# Designing a minibinder for a CoA-binding domain-containing protein

The target was a CoA-binding domain-containing protein: MKNTVIIGATTNTSRYAYIAAEMLFENKIPFTPVGIKKGSVFGKEILDLNDKPIIDDVDTITLYIGPRHQPEWYDYLISLKPKRIIFNPGTENIDLAKLAQENNIETVNACTLVMISTKQY

The starting minibinder was: DEEEEDEDEERASRRFRRLTRLILKILRLAFKHADPEERRRIIQRFSRLMARVEASDDYEEIFRNLRRFLRYLEESYERALRRQLQ

Backbone model:
């Protein structure tokens, strides 16, 4: 199962995280939206990041939170045991990337929208 | 007026999403036909566009940047097609 976790999910249609959820949905890629915003995206309720929700079988974490907001979530993100973490533009974080690599998690500095659009997801 | 401002925001948001989706469709075509160096340029330019868009709260500036990038993609695709016809 290639379940994707969106960290920084939002119902704000002017954000790339929203478009990412839309494209995951349209391409039938299973995903779990997680963030601090309330609401639902494409039939899935946004889980509250502050609850550190337990999510099984995570293949990919796609990050849409800035690096200054990432440190308090390092342990949580690693605990999800994803196969990879995608750092979308503006979210790059060398400290989290090193921690992820130390835990056998692939790190990718890339745009999720482009990866899906070019069949590289 | 709060309702008028909300409607303008929704209209701008729909246009932003529609234009972004068009860009991604054309990007897929340009990327498919691009050599590795052009593929890297496409990715780099789109990444810079995304960063600029996310940092801006001025929809007119955002749309100007989106349209400029769309023009770049069209030119990239045209260059790739010209090479295939040689």
């Amino acid at each position: 199962m290639k379940n994707t976790v969106i960290i920084g999910a939002t119902t704000n249609t002017s954000r790339y995280a929203y478009i990412a959820a839309e494209m995951l949905f349209e391409n039938k890629i299973p995903f779990t939206p997680v963030g601090i915003k309330k609401g639902s995206v494409f039939g899935k309720e946004i889980l509250d990041l502050n609850d550190k929700p337990i999510i099984d079988d995570v293949d990919t974490i796609t990050l849409y939170i800035g690096p200054r907001h990432q440190p308090e979530w390092y342990d949580y993100l690693i605990s999800l045991k994803p196969k990879r973490i995608i750092f979308n533009p503006g979210t790059e974080n060398i400290d989290l990337a090193k921690l992820a690599q130390e835990n056998n998690i692939e790190t990718v500095n890339a745009c999720t929208l482009v990866m899906i659009s070019t069949k590289q997801y | 007026d709060e309702e008028e401002e909300d409607e303008d925001e929704e209209r701008a948001s729909r246009r932003f999403r529609r234009l972004t989706r068009l860009i991604l469709k054309i990007l897929r075509l340009a990327f498919k036909h691009a050599d590795p160096e052009e593929r890297r340029r496409i990715i780099q330019r789109f990444s810079r566009l995304m960063a600029r868009v996310e940092a801006s709260d001025d929809y007119e500036e955002i749309f100007r940047n989106l349209r400029r990038f769309l023009r770049y993609l069209e030119e990239s695709y045209e260059r790739a097609l010209r090479r295939q016809l040689q």

All structures and binding effects described here were predicted by computer, and none was measured in a lab.

Round 1. The binder changes I43V, V53T and E54Q, all in helix 2, were together predicted to improve binding. Q54 replaced a salt bridge to target R15 with a hydrogen bond, and stayed against target Y16 while losing the bond to its backbone. T53 also stayed against Y16, V43 only grazed target V114, and binder R17 gained a salt bridge to target E22. No single change could be credited, and all three entered the incumbent, the best design so far.

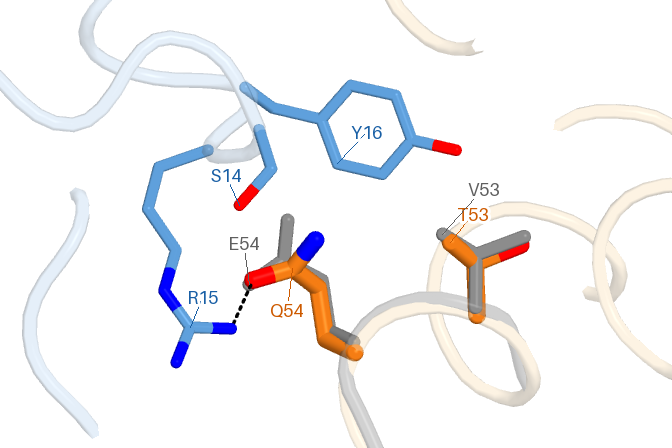
E54Q and V53T beside target S14, R15 and Y16, with old side chains in gray, new ones in orange and target residues in blue. Each close-up shows one of several predicted models, with close polar atoms joined by dashes; a bond that most other predictions lack is treated as absent in the text.

Round 2. With L24S and M50D, the design was expected to be a much weaker binder. In the incumbent, L24 on helix 1 lay against target M23, L113 and S117, and M50 on helix 2 against target Y16, P89 and C111. The variant could not be placed reliably. Shrinking one side chain and charging the other may have suited these largely nonpolar surfaces poorly.

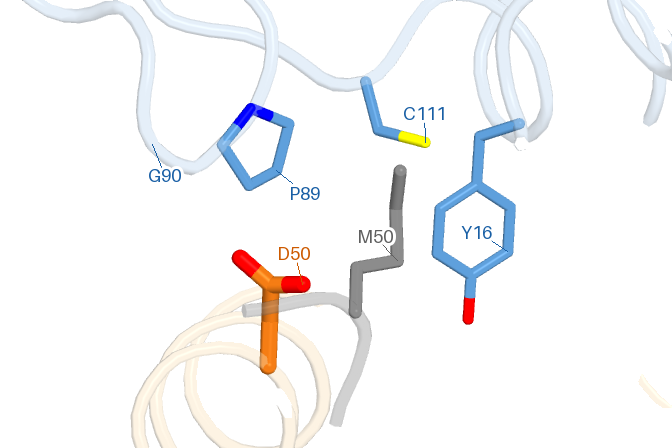
M50D laid onto the earlier design's pose, near target Y16, P89, G90 and C111.

Round 3. R21Q and M50L had a strongly negative predicted effect. Neutral glutamine could not keep the salt bridges from R21, on helix 1, to target E22 and E26, and branched leucine may have fitted beside target Y16 less well than flexible methionine. No dependable pose emerged to check either idea.

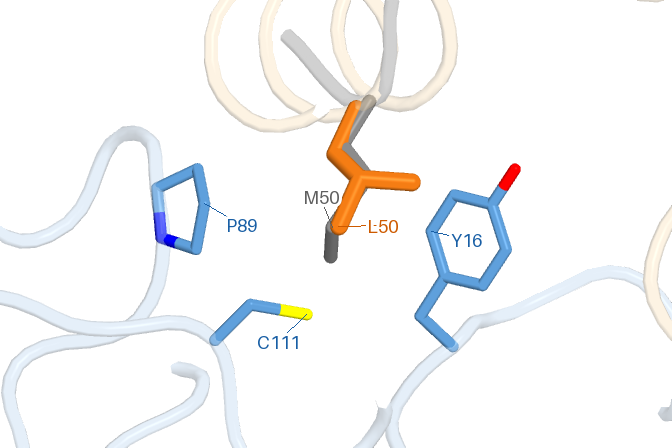
M50L with target Y16, P89 and C111.

Round 4. L24S and F31N were predicted to impair binding severely. F31, further along helix 1, had rested on target T118 and Q120. Both changes swapped a hydrophobic side chain for a smaller polar one, so lost packing was a plausible cause, although the variant's placement was uncertain.

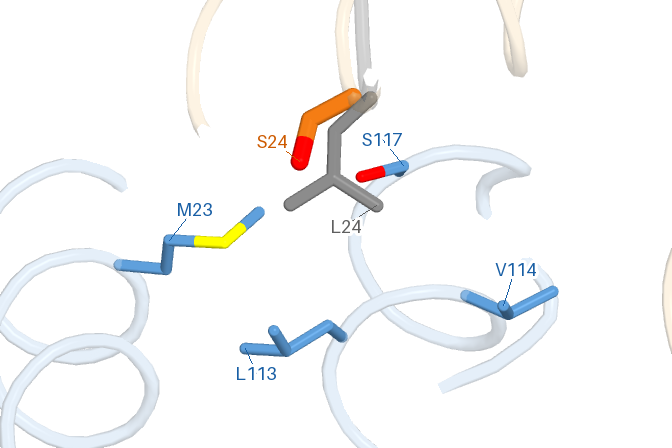
L24S with target M23, L113, V114 and S117.

Round 5. The variant carrying L27P and F31V was predicted to bind far worse. Binder L27 had leaned on target V114, near the patch covered by F31, and the new contacts could not be trusted. Proline, which lacks a backbone hydrogen-bond donor, may have distorted helix 1, while valine offered less reach than phenylalanine.

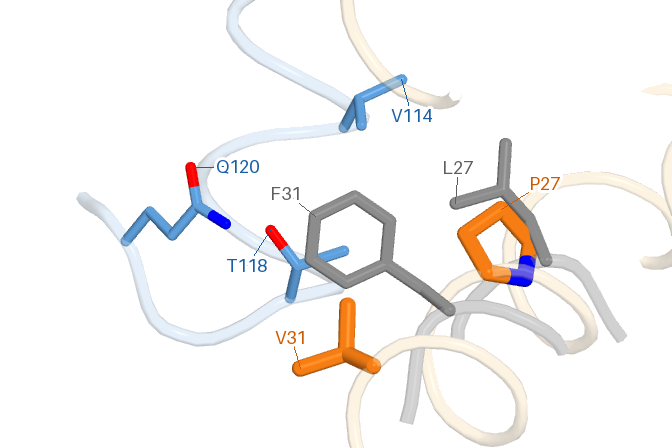
F31V and L27P near target V114, T118 and Q120.

Round 6. S13A and M50Q gave what was expected to be a stronger binder, and both were kept. A13, on helix 1, gave up hydrogen bonds to target T13 and the S14 backbone and simply rested against S14. Q50 still met target Y16 and P89 but not C111, and binder F31 lost touch with target Q120. These contacts did not explain the gain, though glutamine preserved roughly methionine's length and flexibility.

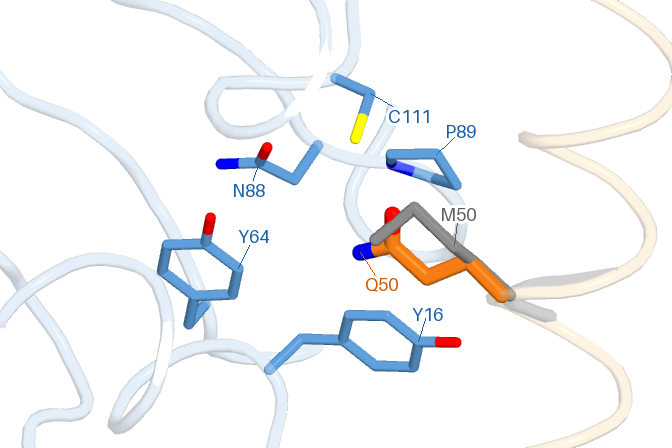
M50Q among target Y16, Y64, N88, P89 and C111.

Round 7. For L27T and R28P, the predicted effect was strongly negative. T27 left target V114 and only brushed S117 and T118. P28 kept the contact with target S117 and removed a positive charge near target K119. Any relief from that repulsion was probably outweighed by the lost leucine packing, a proline within helix 1, or both.

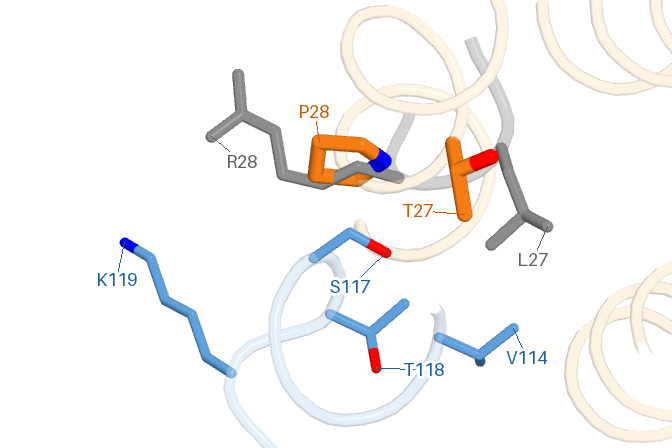
R28P and L27T with target V114, S117, T118 and K119.

Round 8. F31T and Q54H were predicted to impair binding greatly. T31 hardly reached target T118, while H54 lost glutamine's hydrogen bond to target R15 and its packing against Y16, merely skimming target Y64. Binder R17 also lost its salt bridge to target E22, and binder F46 parted from target C111. Either change could have been responsible.

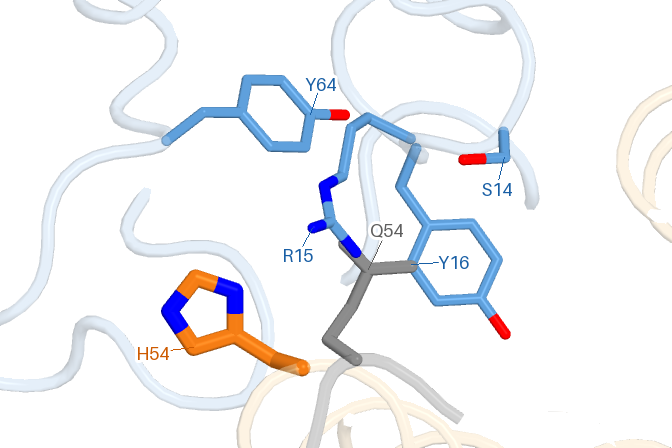
Q54H near target S14, R15, Y16 and Y64.

Round 9. With R17F and R21K in helix 1, the design was predicted to bind better and became the incumbent. F17 kept arginine's contacts with target Y18 and I19, and lay against E22 without the former salt bridge. K21 still paired with target E22 and touched M23, but no longer reached E26. Binder F31 regained target Q120. An aromatic ring may have suited the target's tyrosine and isoleucine while lysine answered the nearby acid, but neither change was tested alone.

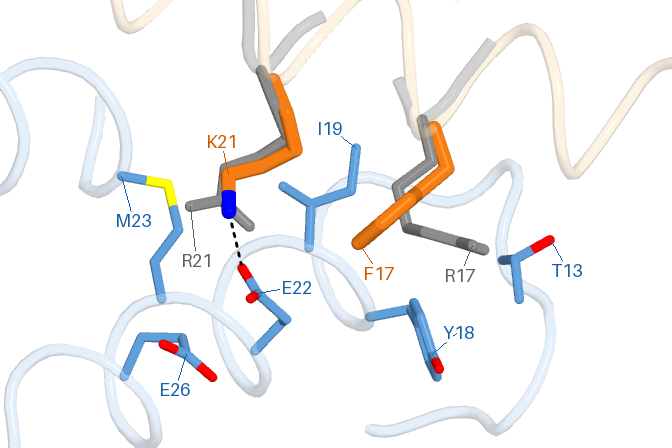
R17F and R21K with target Y18, I19, E22, M23 and E26.

Round 10. L27I and F31P were expected to make a far weaker binder. I27 held on to target V114, but P31 made no lasting contact where phenylalanine had covered target T118 and Q120. Further away, binder A13 and F46 lost target S14 and C111, respectively. Trading a ring for a helix-disrupting residue seemed the likelier cause, though isoleucine may have contributed.

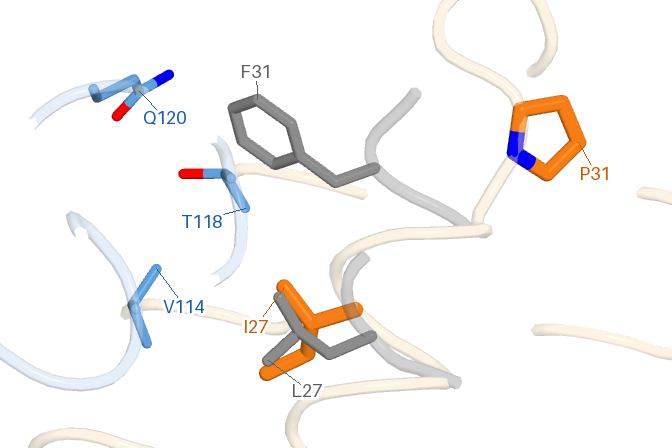
L27I and F31P beside target V114, T118 and Q120.

Round 11. The combination of R14N, L24F and F31T was predicted to bind much worse. It had no reliable pose. Binder R14 had only grazed target T13, which suggested the other changes mattered more: phenylalanine may have crowded target M23 and L113, and threonine again removed the ring at binder position 31.

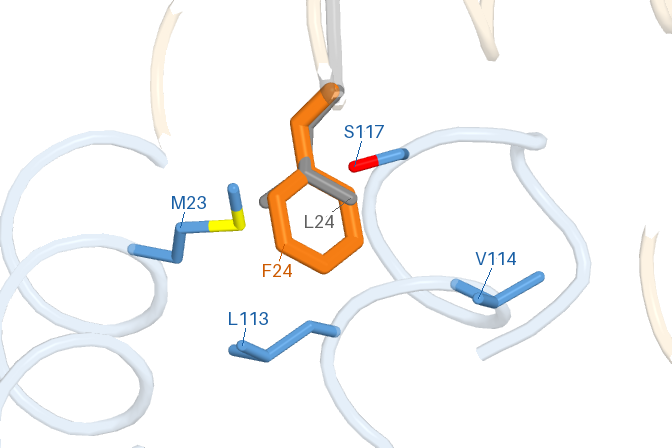
L24F among target M23, L113, V114 and S117.

Round 12. R14L and E75R had a roughly neutral predicted effect, so the incumbent stayed. Leucine brushed target T13 just as arginine had, and binder position 75, on helix 3, made no steady contact with either charge.

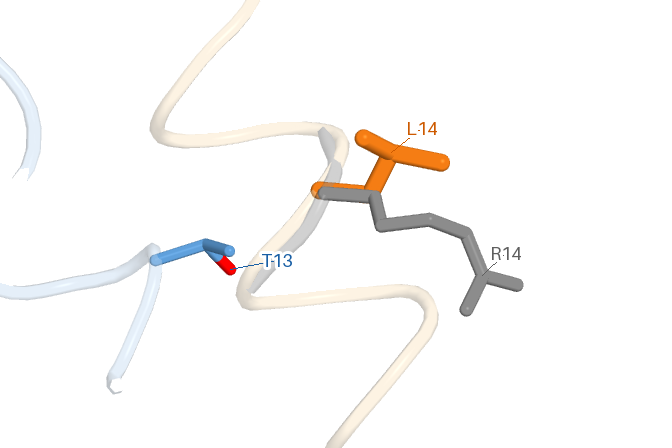
R14L beside target T13.

Round 13. F17L and Q50L were predicted to impair binding sharply. F17 had covered target Y18, I19 and E22, and Q50 had met target Y16 and P89, but the variant could not be positioned with confidence. As in round 3, leucine at binder position 50 accompanied a large loss, hinting that shape mattered more there than hydrophobicity. In both rounds, however, the other change could have been the cause.

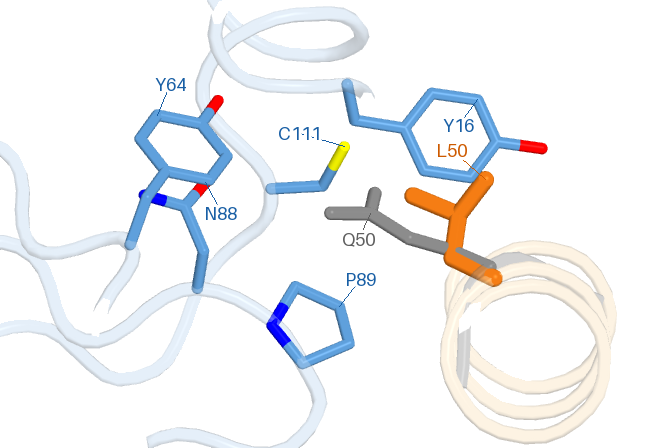
Q50L with target Y16, Y64, N88, P89 and C111.

Round 14. The predicted effect of A51V and Y59W was positive, and both were carried forward. On helix 2, V51 pressed against target P89, which alanine had scarcely reached. On helix 3, W59 stayed against target S14 without tyrosine's hydrogen bond. Binder Q54 also gained a hydrogen bond to the backbone of target P89. The larger side chains may have filled the interface more snugly.

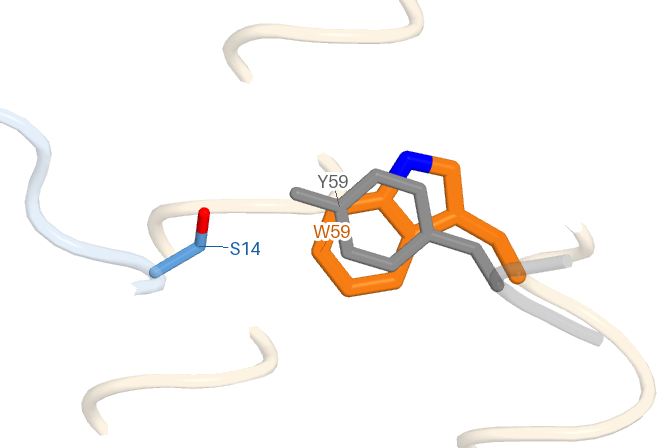
Y59W beside target S14.

Round 15. With T20V and Q44A, the design was predicted to bind about as well as the incumbent, and neither was kept. V20, on helix 1, added target Y16 to threonine's contact with I19, while position 44, on helix 2, stayed out of steady contact. Binder T53 traded packing for a hydrogen bond with target Y16, and binder Q54 shifted its hydrogen bonding from target P89 to S14 and R15. The gains and losses may have cancelled.

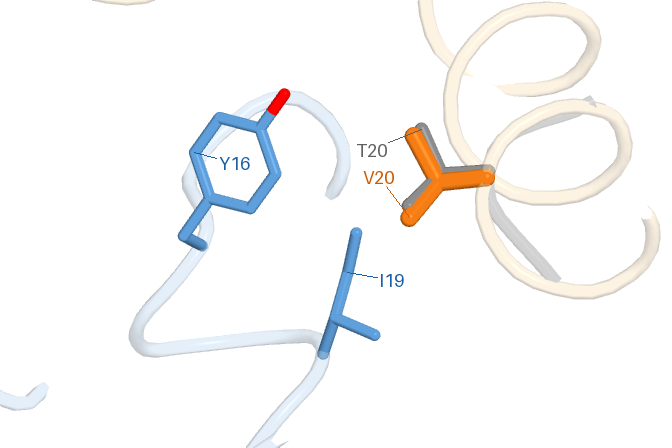
T20V with target Y16 and I19.

Round 16. A12L and E74L were predicted to leave binding essentially unchanged, and the incumbent stood. Neither position, on binder helices 1 and 3 respectively, engaged the target consistently before or after.

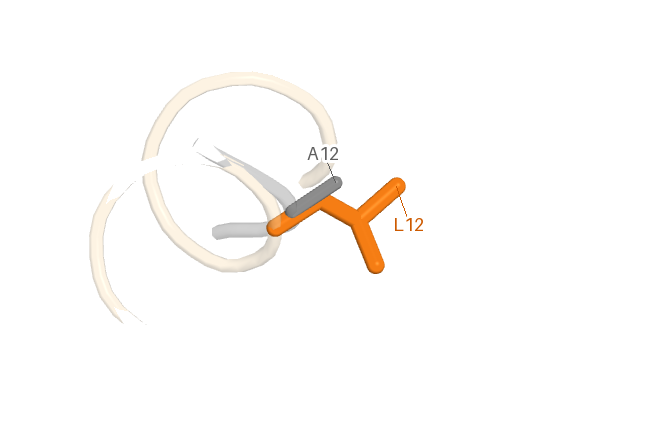
A12L, with no target residue close enough to be drawn.

The best design overall came from round 14 and was predicted to bind far better than the start, with a confidently modelled interface. It carried S13A, R17F, R21K, I43V, M50Q, A51V, V53T, E54Q and Y59W.

Its sequence was: DEEEEDEDEERAARRFFRLTKLILKILRLAFKHADPEERRRIVQRFSRLQVRTQASDDWEEIFRNLRRFLRYLEESYERALRRQLQ

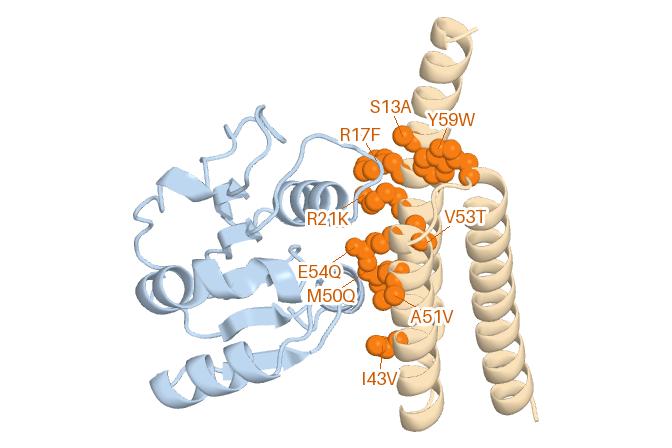
The whole final complex, with the target in pale blue, the binder in pale orange and side chains that differ from the start as orange spheres.

Against this target, the predictions favored a hydrophobic face on binder helix 1: F16 and F17 around target Y16, Y18 and I19, L24 on target M23 and L113, L27 on target V114, and the ring of F31 on target T118 and Q120. Alongside it, a positive side chain at binder position 21 paired with target E22, and either threonine or valine served at position 20.

On helix 2, they favored F46 against target C111 and V114, with glutamines at 50 and 54, valine at 51 and threonine at 53 gathered around target Y16 and P89. Helix 3 contributed an aromatic residue at 59 against target S14. Because changes always came in groups, these preferences were inferred from combinations.

The predictions argued against prolines in helix 1, smaller residues in place of F31, serine or phenylalanine at binder position 24, aspartate or leucine at 50, and histidine at 54. Preserving packing appeared more important than keeping every salt bridge or hydrogen bond, and changes at the rim or off the interface at binder positions 12, 14, 44, 74 and 75 brought no evident predicted benefit.